Q: How does an antibody grip a site that mixes a loop of charged residues and exposed backbone, helices bearing histidine and lysine, and hydrophobic strands? The target is a DUF7455 domain-containing protein from Cellulomonadaceae.

Target sequence: MTALTLDTLAPELTRQDRCDRCGAQAFVKATIPTADGMELLFCGHHFRAHELKLVAAGATIQDERHRIDEQAAERV

Starting antibody Fv: VH: QVQLVQSGAEVKKPGASVKVSCKASGYTFTDIVIHWVRQAPGQGLEWMGYINARYDATKYNEKFKGKATMTSDTSASTAYMELSSLRSDDTAVYYCARPADYDADGLAYWGQGTTVTVSS VL: DIVMTQSPSTLSASVGDRVTITCKASQSVLQELAWYQQKPGKAPKLLISDASTLQSGVPSRFSGSGSGTEFTLTISSLQPDDFATYFCQQHLGLPRTFGQGTKLEIK

Folding the sequences together gives this model.
């Protein structure tokens, strides 16, 4: 079985993806099946603030928070 | 005391523009987004968008893209909303508002509103 | 856009009555629902966020309940200060959207 890459199933989040709550760069996308598949974008902070509610709603989570430290380190 | 104080009422002719200000005090301006909400005479509330001065980031309700431009001046702790190419149906009270804190979603603090009247 | 529909549009009641206002969303908004009170010539005042969380300084006679697509605001014993227009607002998706309002009048 050939594994599908994230590029073919779920494109990576970029600097163009902004947190719905504050406009900071988003590192998490949540898809909520019970809200008609609504997609929400979160920065690290606002995802932590909403995580329990999203999980309880059965959201599919594309979590790229590991990239927060990578992008901070790229600044010089 | 958190306060949002808006600029005074404006009367404009169709085709003109207007810039409404919202001066924030009692907190660090860059910590909390400022939302803009309008209310046409005798009507309900419409969310226009928000601005986050920390990231110079905006989100617009698609209905108001091209009509509204939100900016801020962090040195003055002031958010601005400019409405262009005014029409009579832009007549409304325009509010700025912010959440209670960084994690809150409800709009706990509101400016007093700025009435914009567009008439020929 | 998520459409928020309130009922009733107008409600007549007397001081001391228990009053219930309903808000229905066109799709689930989870618990991401706020209630506001507005008096003529004034800005809206936040009463409740997250469906049931009472805001600081709001009297305990106000309560909210619901999740998904149906929500209620309840005033357990109506006071003279409570005659106003009430709006619900979903805070799950963008754009944020408000209900059309419920005017609570003196019977």
């Amino acid at each position: 079985m050939t594994a599908l890459t994230l590029d073919t199933l779920a494109p990576e989040l970029t600097r163009q993806d902004r947190c719905d709550r504050c406009g900071a760069q988003a590192f998490v996308k949540a898809t909520i099946p019970t809200a008609d598949g609504m997609e929400l974008l979160f920065c690290g902070h606002h995802f932590r603030a909403h995580e329990l509610k999203l999980v309880a709603a059965g959201a599919t989570i594309q979590d790229e928070r590991h990239r927060i430290d990578e992008q901070a380190a790229e600044r010089v | 005391q958190v306060q949002l104080v808006q600029s005074g009422a404006e009367v404009k002719k169709p085709g003109a523009s207007v810039k409404v200000s919202c001066k924030a005090s009692g907190y660090t301006f860059t910590d909390i987004v400022i939302h803009w909400v309008r209310q046409a005479p005798g009507q309900g509330l419409e969310w226009m968008g928000y601005i986050n001065a920390r990231y110079d980031a905006t989100k617009y309700n698609e209905k108001f893209k091209g009509k509204a431009t939100m900016t801020s001046d962090t040195s003055a702790s002031t958010a601005y909303m400019e409405l262009s190419s005014l029409r009579s149906d832009d007549t409304a009270v325009y509010y700025c508002a912010r959440p209670a804190d960084y994690d809150a979603d409800g709009l706990a603090y509101w400016g007093q509103g700025t009435t914009v009247t567009v008439s020929s | 856009d998520i459409v928020m529909t309130q009922s009733p549009s107008t409600l007549s009641a007397s001081v001391g009555d228990r009053v219930t206002i309903t808000c229905k969303a066109s799709q689930s908004v989870l618990q991401e629902l706020a209630w506001y009170q507005q008096k003529p010539g004034k800005a809206p005042k936040l009463l409740i966020s997250d469906a049931s969380t009472l805001q600081s300084g709001v009297p305990s006679r106000f309560s909210g309940s619901g999740s998904g697509t149906e929500f209620t605001l309840t005033i357990s014993s109506l006071q003279p200060d409570d005659f106003a227009t009430y709006f619900c607002q979903q805070h799950l998706g963008l754009p944020r959207t408000f209900g059309q309002g419920t005017k609570l009048e003196i019977k």

A: Each surface calls for different chemistry, which mutants can probe. Each mutant is compared with the template, the best design so far. All structures and binding changes here are computed predictions, not experimental observations. Numbering is sequential along each chain and follows no antibody scheme.

Q: Heavy Y55, in CDR-H2, rests against target A24. What does Y55H do?

A: Predicted affinity is about the same, so the template stays. Histidine still covers A24, which suggests that a smaller ring is enough for this contact.

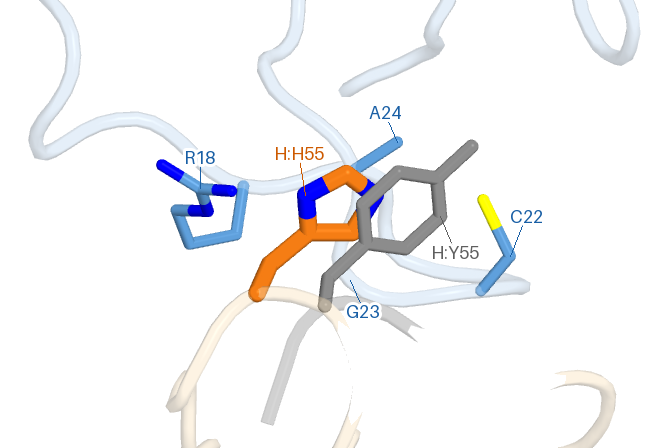
Heavy Y55H near target R18, C22, G23 and A24, with the old side chain gray, the new one orange and target residues blue. Only one of the repeated predictions is pictured each time, with dashes for its possible hydrogen bonds; the text goes by what most predictions agree on, which may be fewer bonds.

Q: Light H91, in CDR-L3, hydrogen-bonds through its backbone to target R21. How about H91Y?

A: It is predicted to be tolerated, without a gain, and is not kept. The bond persists, as might be expected for one that needs no side-chain atoms, though some light-chain contacts with target A35 and K53 drop out.

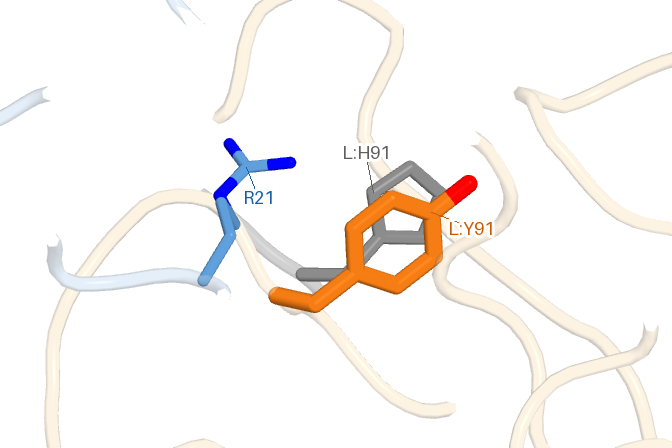
Light H91Y beside target R21.

Q: Light S28, in CDR-L1, lies against target A35. What happens with S28G?

A: Predicted affinity rises, and this mutant becomes the template. Glycine only grazes target T34 and A35, but neighboring light Q27 now leans on target D36. Glycine's small size or backbone freedom may let the two loops fit together better.

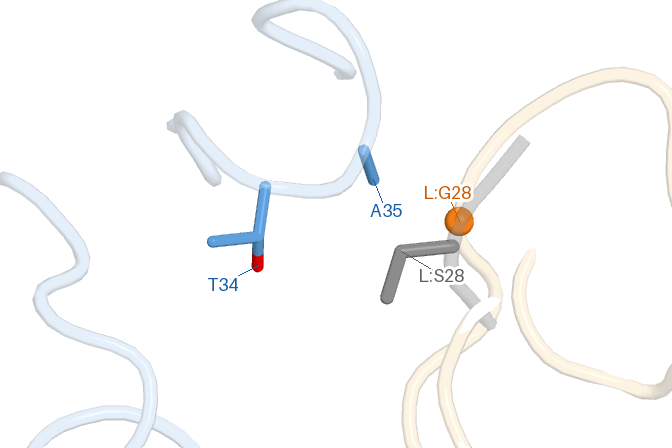
Light S28G beside target T34 and A35.

Q: And if that glycine, skimming target T34 and A35, takes the replacement light G28K?

A: The mutant ranks about level, and glycine stays. Lysine just brushes target M38, and light Q27 loses its hold on target A35 and D36. Elsewhere, heavy Y50 loses a hydrogen bond to target D20, while heavy K59 engages target R18 and D20, so gains and losses may cancel.

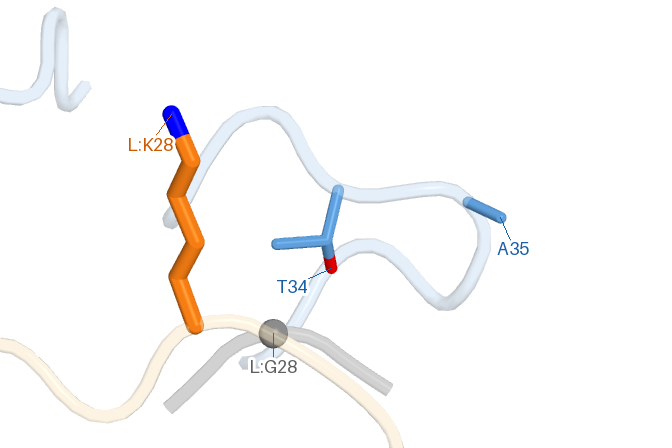
Light G28K beside target T34 and A35.

Q: Heavy D103, in CDR-H3, hydrogen-bonds to target H45. What does D103L bring?

A: Little change in predicted affinity, so aspartate remains. Leucine lies against target H45, H46 and A49, and this nonpolar contact plausibly makes up for the lost hydrogen bond.

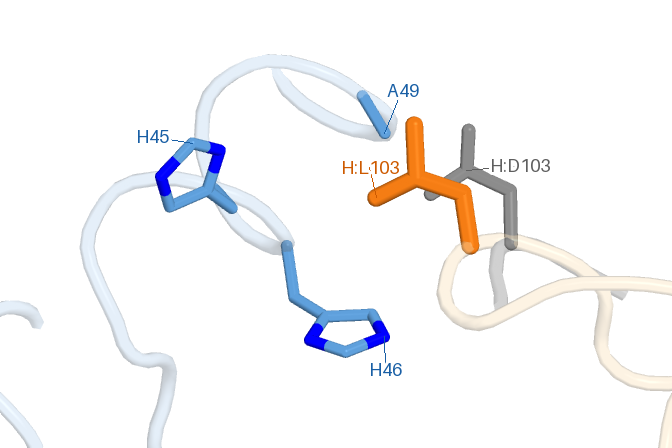
Heavy D103L with target H45, H46 and A49.

Q: Light L94, in CDR-L3, touches target D20. How does L94F fare?

A: It is predicted to bind more tightly and becomes the template. The ring spans target D20 and R21, and its broad face probably covers this loop better. Heavy K59 also gains a salt bridge to D20 and heavy D103 reaches target A49, although light E32 loses its salt bridge to R21 and light I2 leaves target M38.

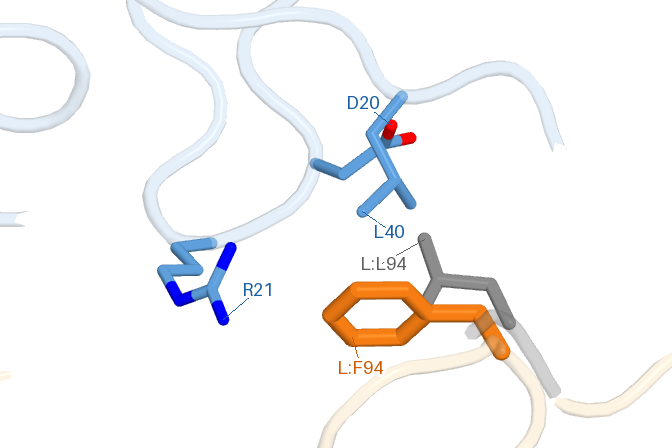
Light L94F with target D20, R21 and L40.

Q: Nearby, light L92 sits against target I32, M38 and L40. What about L92F?

A: Predicted affinity falls sharply, and leucine stays. Phenylalanine touches the same residues plus target A35, but light L30 loses target I32 and light Q27 loses target D36. The likely cause is crowding, with the larger ring displacing CDR-L1 from a patch that leucine already fills.

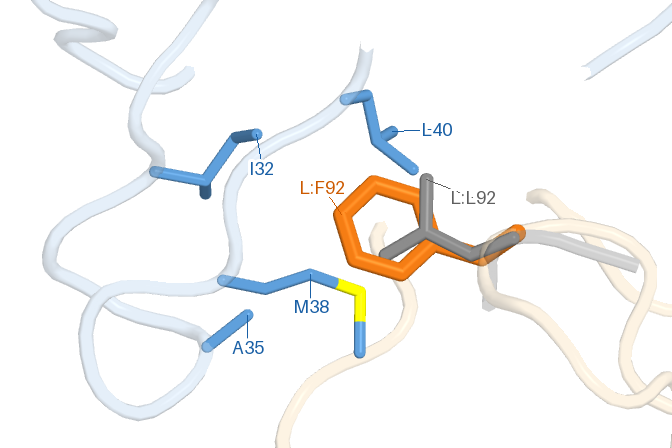
Light L92F with target I32, A35, M38 and L40.

Q: Light F94 covers target D20 and R21. What follows from F94K?

A: This mutant is predicted to bind more weakly, so phenylalanine is retained. Lysine forms a salt bridge with D20 and a hydrogen bond to the backbone of target E39, but no longer covers R21. Those polar bonds may not repay the cost of stripping water from a flexible, charged side chain and giving up the ring.

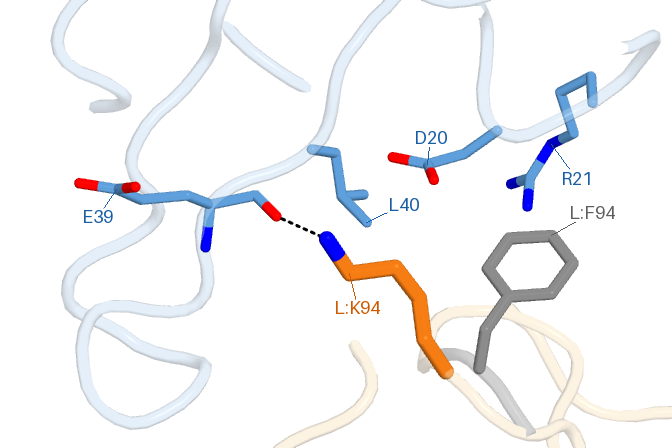
Light F94K with target D20, R21, E39 and L40.

Q: Light R96 puts a positive charge close to target R21. What if R96S is combined with light F94A, at the ring over target D20 and R21?

A: The pair ranks lower and is dropped. Neither small residue keeps a stable contact with the target. Losing the ring may outweigh any relief of charge repulsion, but the effect of R96S alone is unknown.

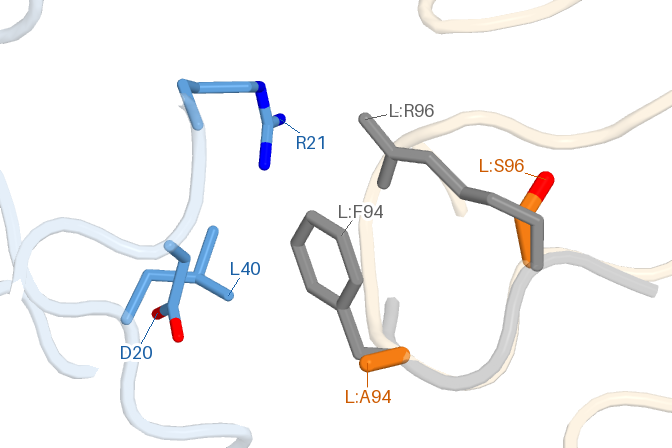
Light F94A and R96S with target D20, R21 and L40.

Q: Heavy Y50, in CDR-H2, lies along the target loop and hydrogen-bonds to its backbone at C19, D20, C22 and G23. Light G28 grazes target T34 and A35. How do heavy Y50Q and light G28N do together?

A: They are predicted to be severely damaging, and the template stands. Glutamine retains only the bond to D20. Asparagine makes glancing contact with target T34 and M38, while light Q27 trades target A35 and D36 for T34. Loss of the tyrosine network is a plausible cause, though the two replacements cannot be separated.

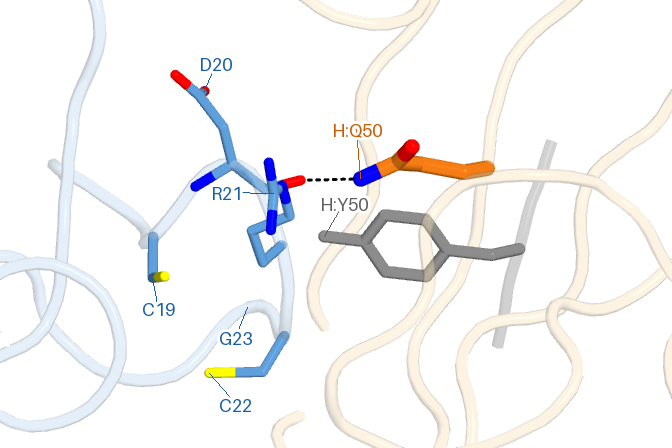
Heavy Y50Q with target C19, D20, R21, C22 and G23.

Q: What about light G28I alone, where glycine just reaches target T34 and A35?

A: Predicted affinity falls, so glycine stays. Isoleucine scarcely meets T34, light Q27 lets go of target A35 and D36, and light L30 leaves target I32. Since lysine is tolerated here in an earlier template, size alone is a poor explanation. Branching close to the backbone may distort the loop.

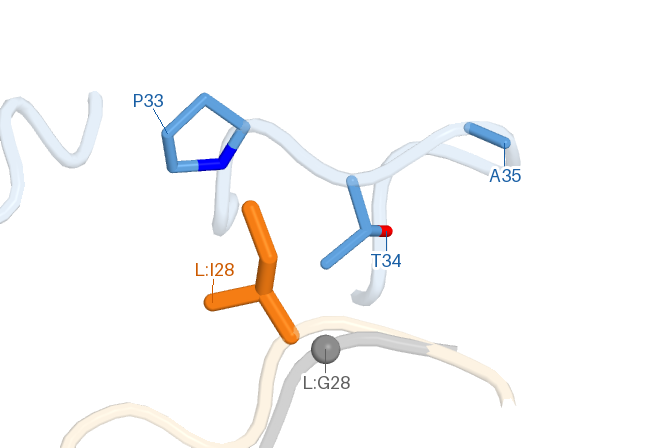
Light G28I beside target P33, T34 and A35.

Q: Heavy Y102, in CDR-H3, contacts target C22, H45 and H46, and its backbone hydrogen-bonds to H46. What does Y102H change?

A: The ranking hardly moves, and tyrosine remains. Histidine preserves all those contacts, suggesting that they do not depend on the tyrosine hydroxyl.

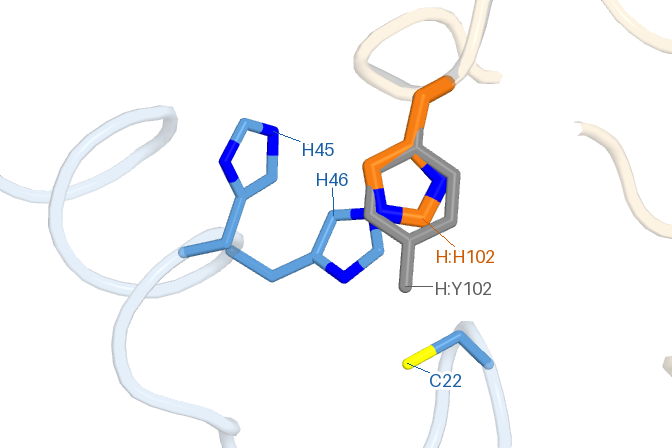
Heavy Y102H with target C22, H45 and H46.

Q: Heavy N52, in CDR-H2, hydrogen-bonds to the backbone of target C22. What comes of N52S with light G28S, which restores serine where glycine skims target T34 and A35?

A: The mutant is predicted to bind more weakly and is set aside. Heavy S52 keeps the bond, but heavy Y50 loses its contacts with C22 as heavy V33 and Y55 gain some. Light S28 only brushes T34. Undoing the favorable glycine could account for the decline, so N52S cannot be blamed on its own.

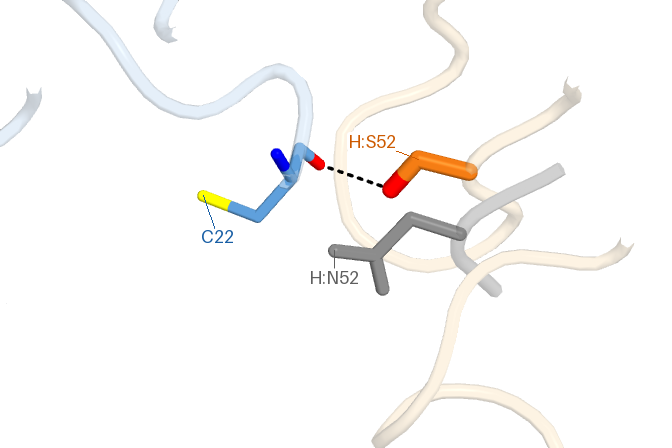
Heavy N52S beside target C22.

Q: Heavy D105, in CDR-H3, lies against target R21 and forms a salt bridge with it. How does D105Q rank?

A: Far lower, so aspartate stays. Glutamine still touches and hydrogen-bonds to R21, but lacks the charge, and light F94 slips off that arginine. Light E32 regains its own salt bridge to R21 without rescuing the mutant, which suggests that the placement of the negative charge matters.

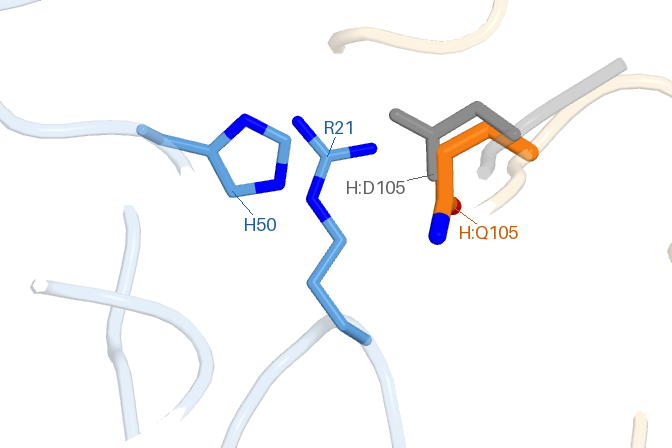
Heavy D105Q with target R21 and H50.

Q: Heavy Y102 meets target C22, H45 and H46, while light E32, in CDR-L1, pairs with target K53. What about heavy Y102R with light E32D?

A: The combination is predicted to be advantageous and becomes the template. Arginine keeps the H45 contact and the backbone bond to H46. Light D32 forms salt bridges with both target R21 and K53, though light D50 loses its link to K53. Heavy V33 now touches C22, and light F94 reaches target L40. The shorter acid may sit better between the basic residues, but neither replacement can be credited alone.

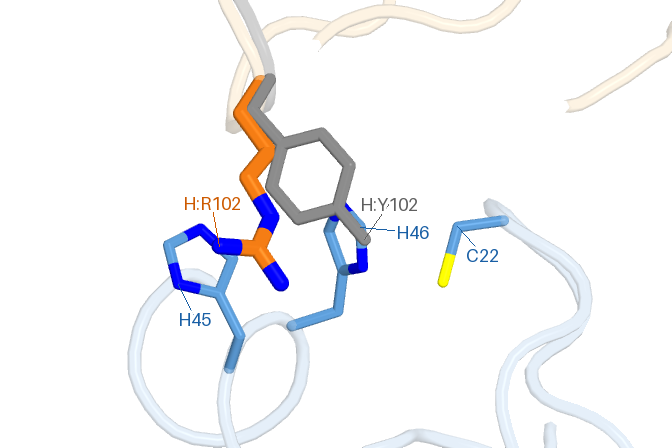
Heavy Y102R with target C22, H45 and H46.

Q: Which design ranks highest overall?

A: That mutant, which carries heavy Y102R and light S28G, E32D and L94F. It ranks far above the start, and its interface is predicted with confidence.

Its sequence: VH: QVQLVQSGAEVKKPGASVKVSCKASGYTFTDIVIHWVRQAPGQGLEWMGYINARYDATKYNEKFKGKATMTSDTSASTAYMELSSLRSDDTAVYYCARPADRDADGLAYWGQGTTVTVSS VL: DIVMTQSPSTLSASVGDRVTITCKASQGVLQDLAWYQQKPGKAPKLLISDASTLQSGVPSRFSGSGSGTEFTLTISSLQPDDFATYFCQQHLGFPRTFGQGTKLEIK

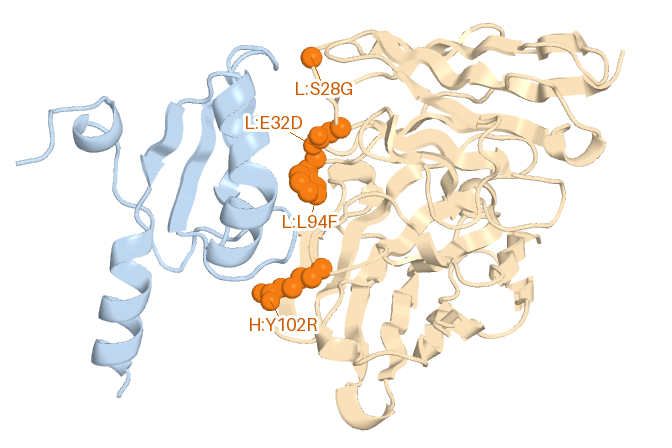
The whole final complex, with the target pale blue, the binder pale orange and side chains that differ from the start as orange spheres.

Q: What does this target want from a binder?

A: The predictions favor a close hold on the target loop from C19 to G23. That means a negative charge at heavy 105 facing target R21, an aromatic ring at light 94, and probably tyrosine at heavy 50 to bond with the loop's backbone. Against the hydrophobic strands they favor leucine at light 92, with light L30 alongside and glycine at light 28. Aspartate at light 32 and arginine at heavy 102 are favored as a pair. Heavy 55 and 103 and light 91 appear more forgiving.

They argue against neutralizing heavy 105, putting a ring at light 92, placing isoleucine at light 28, or trading the ring at light 94 for lysine, even when that adds a salt bridge.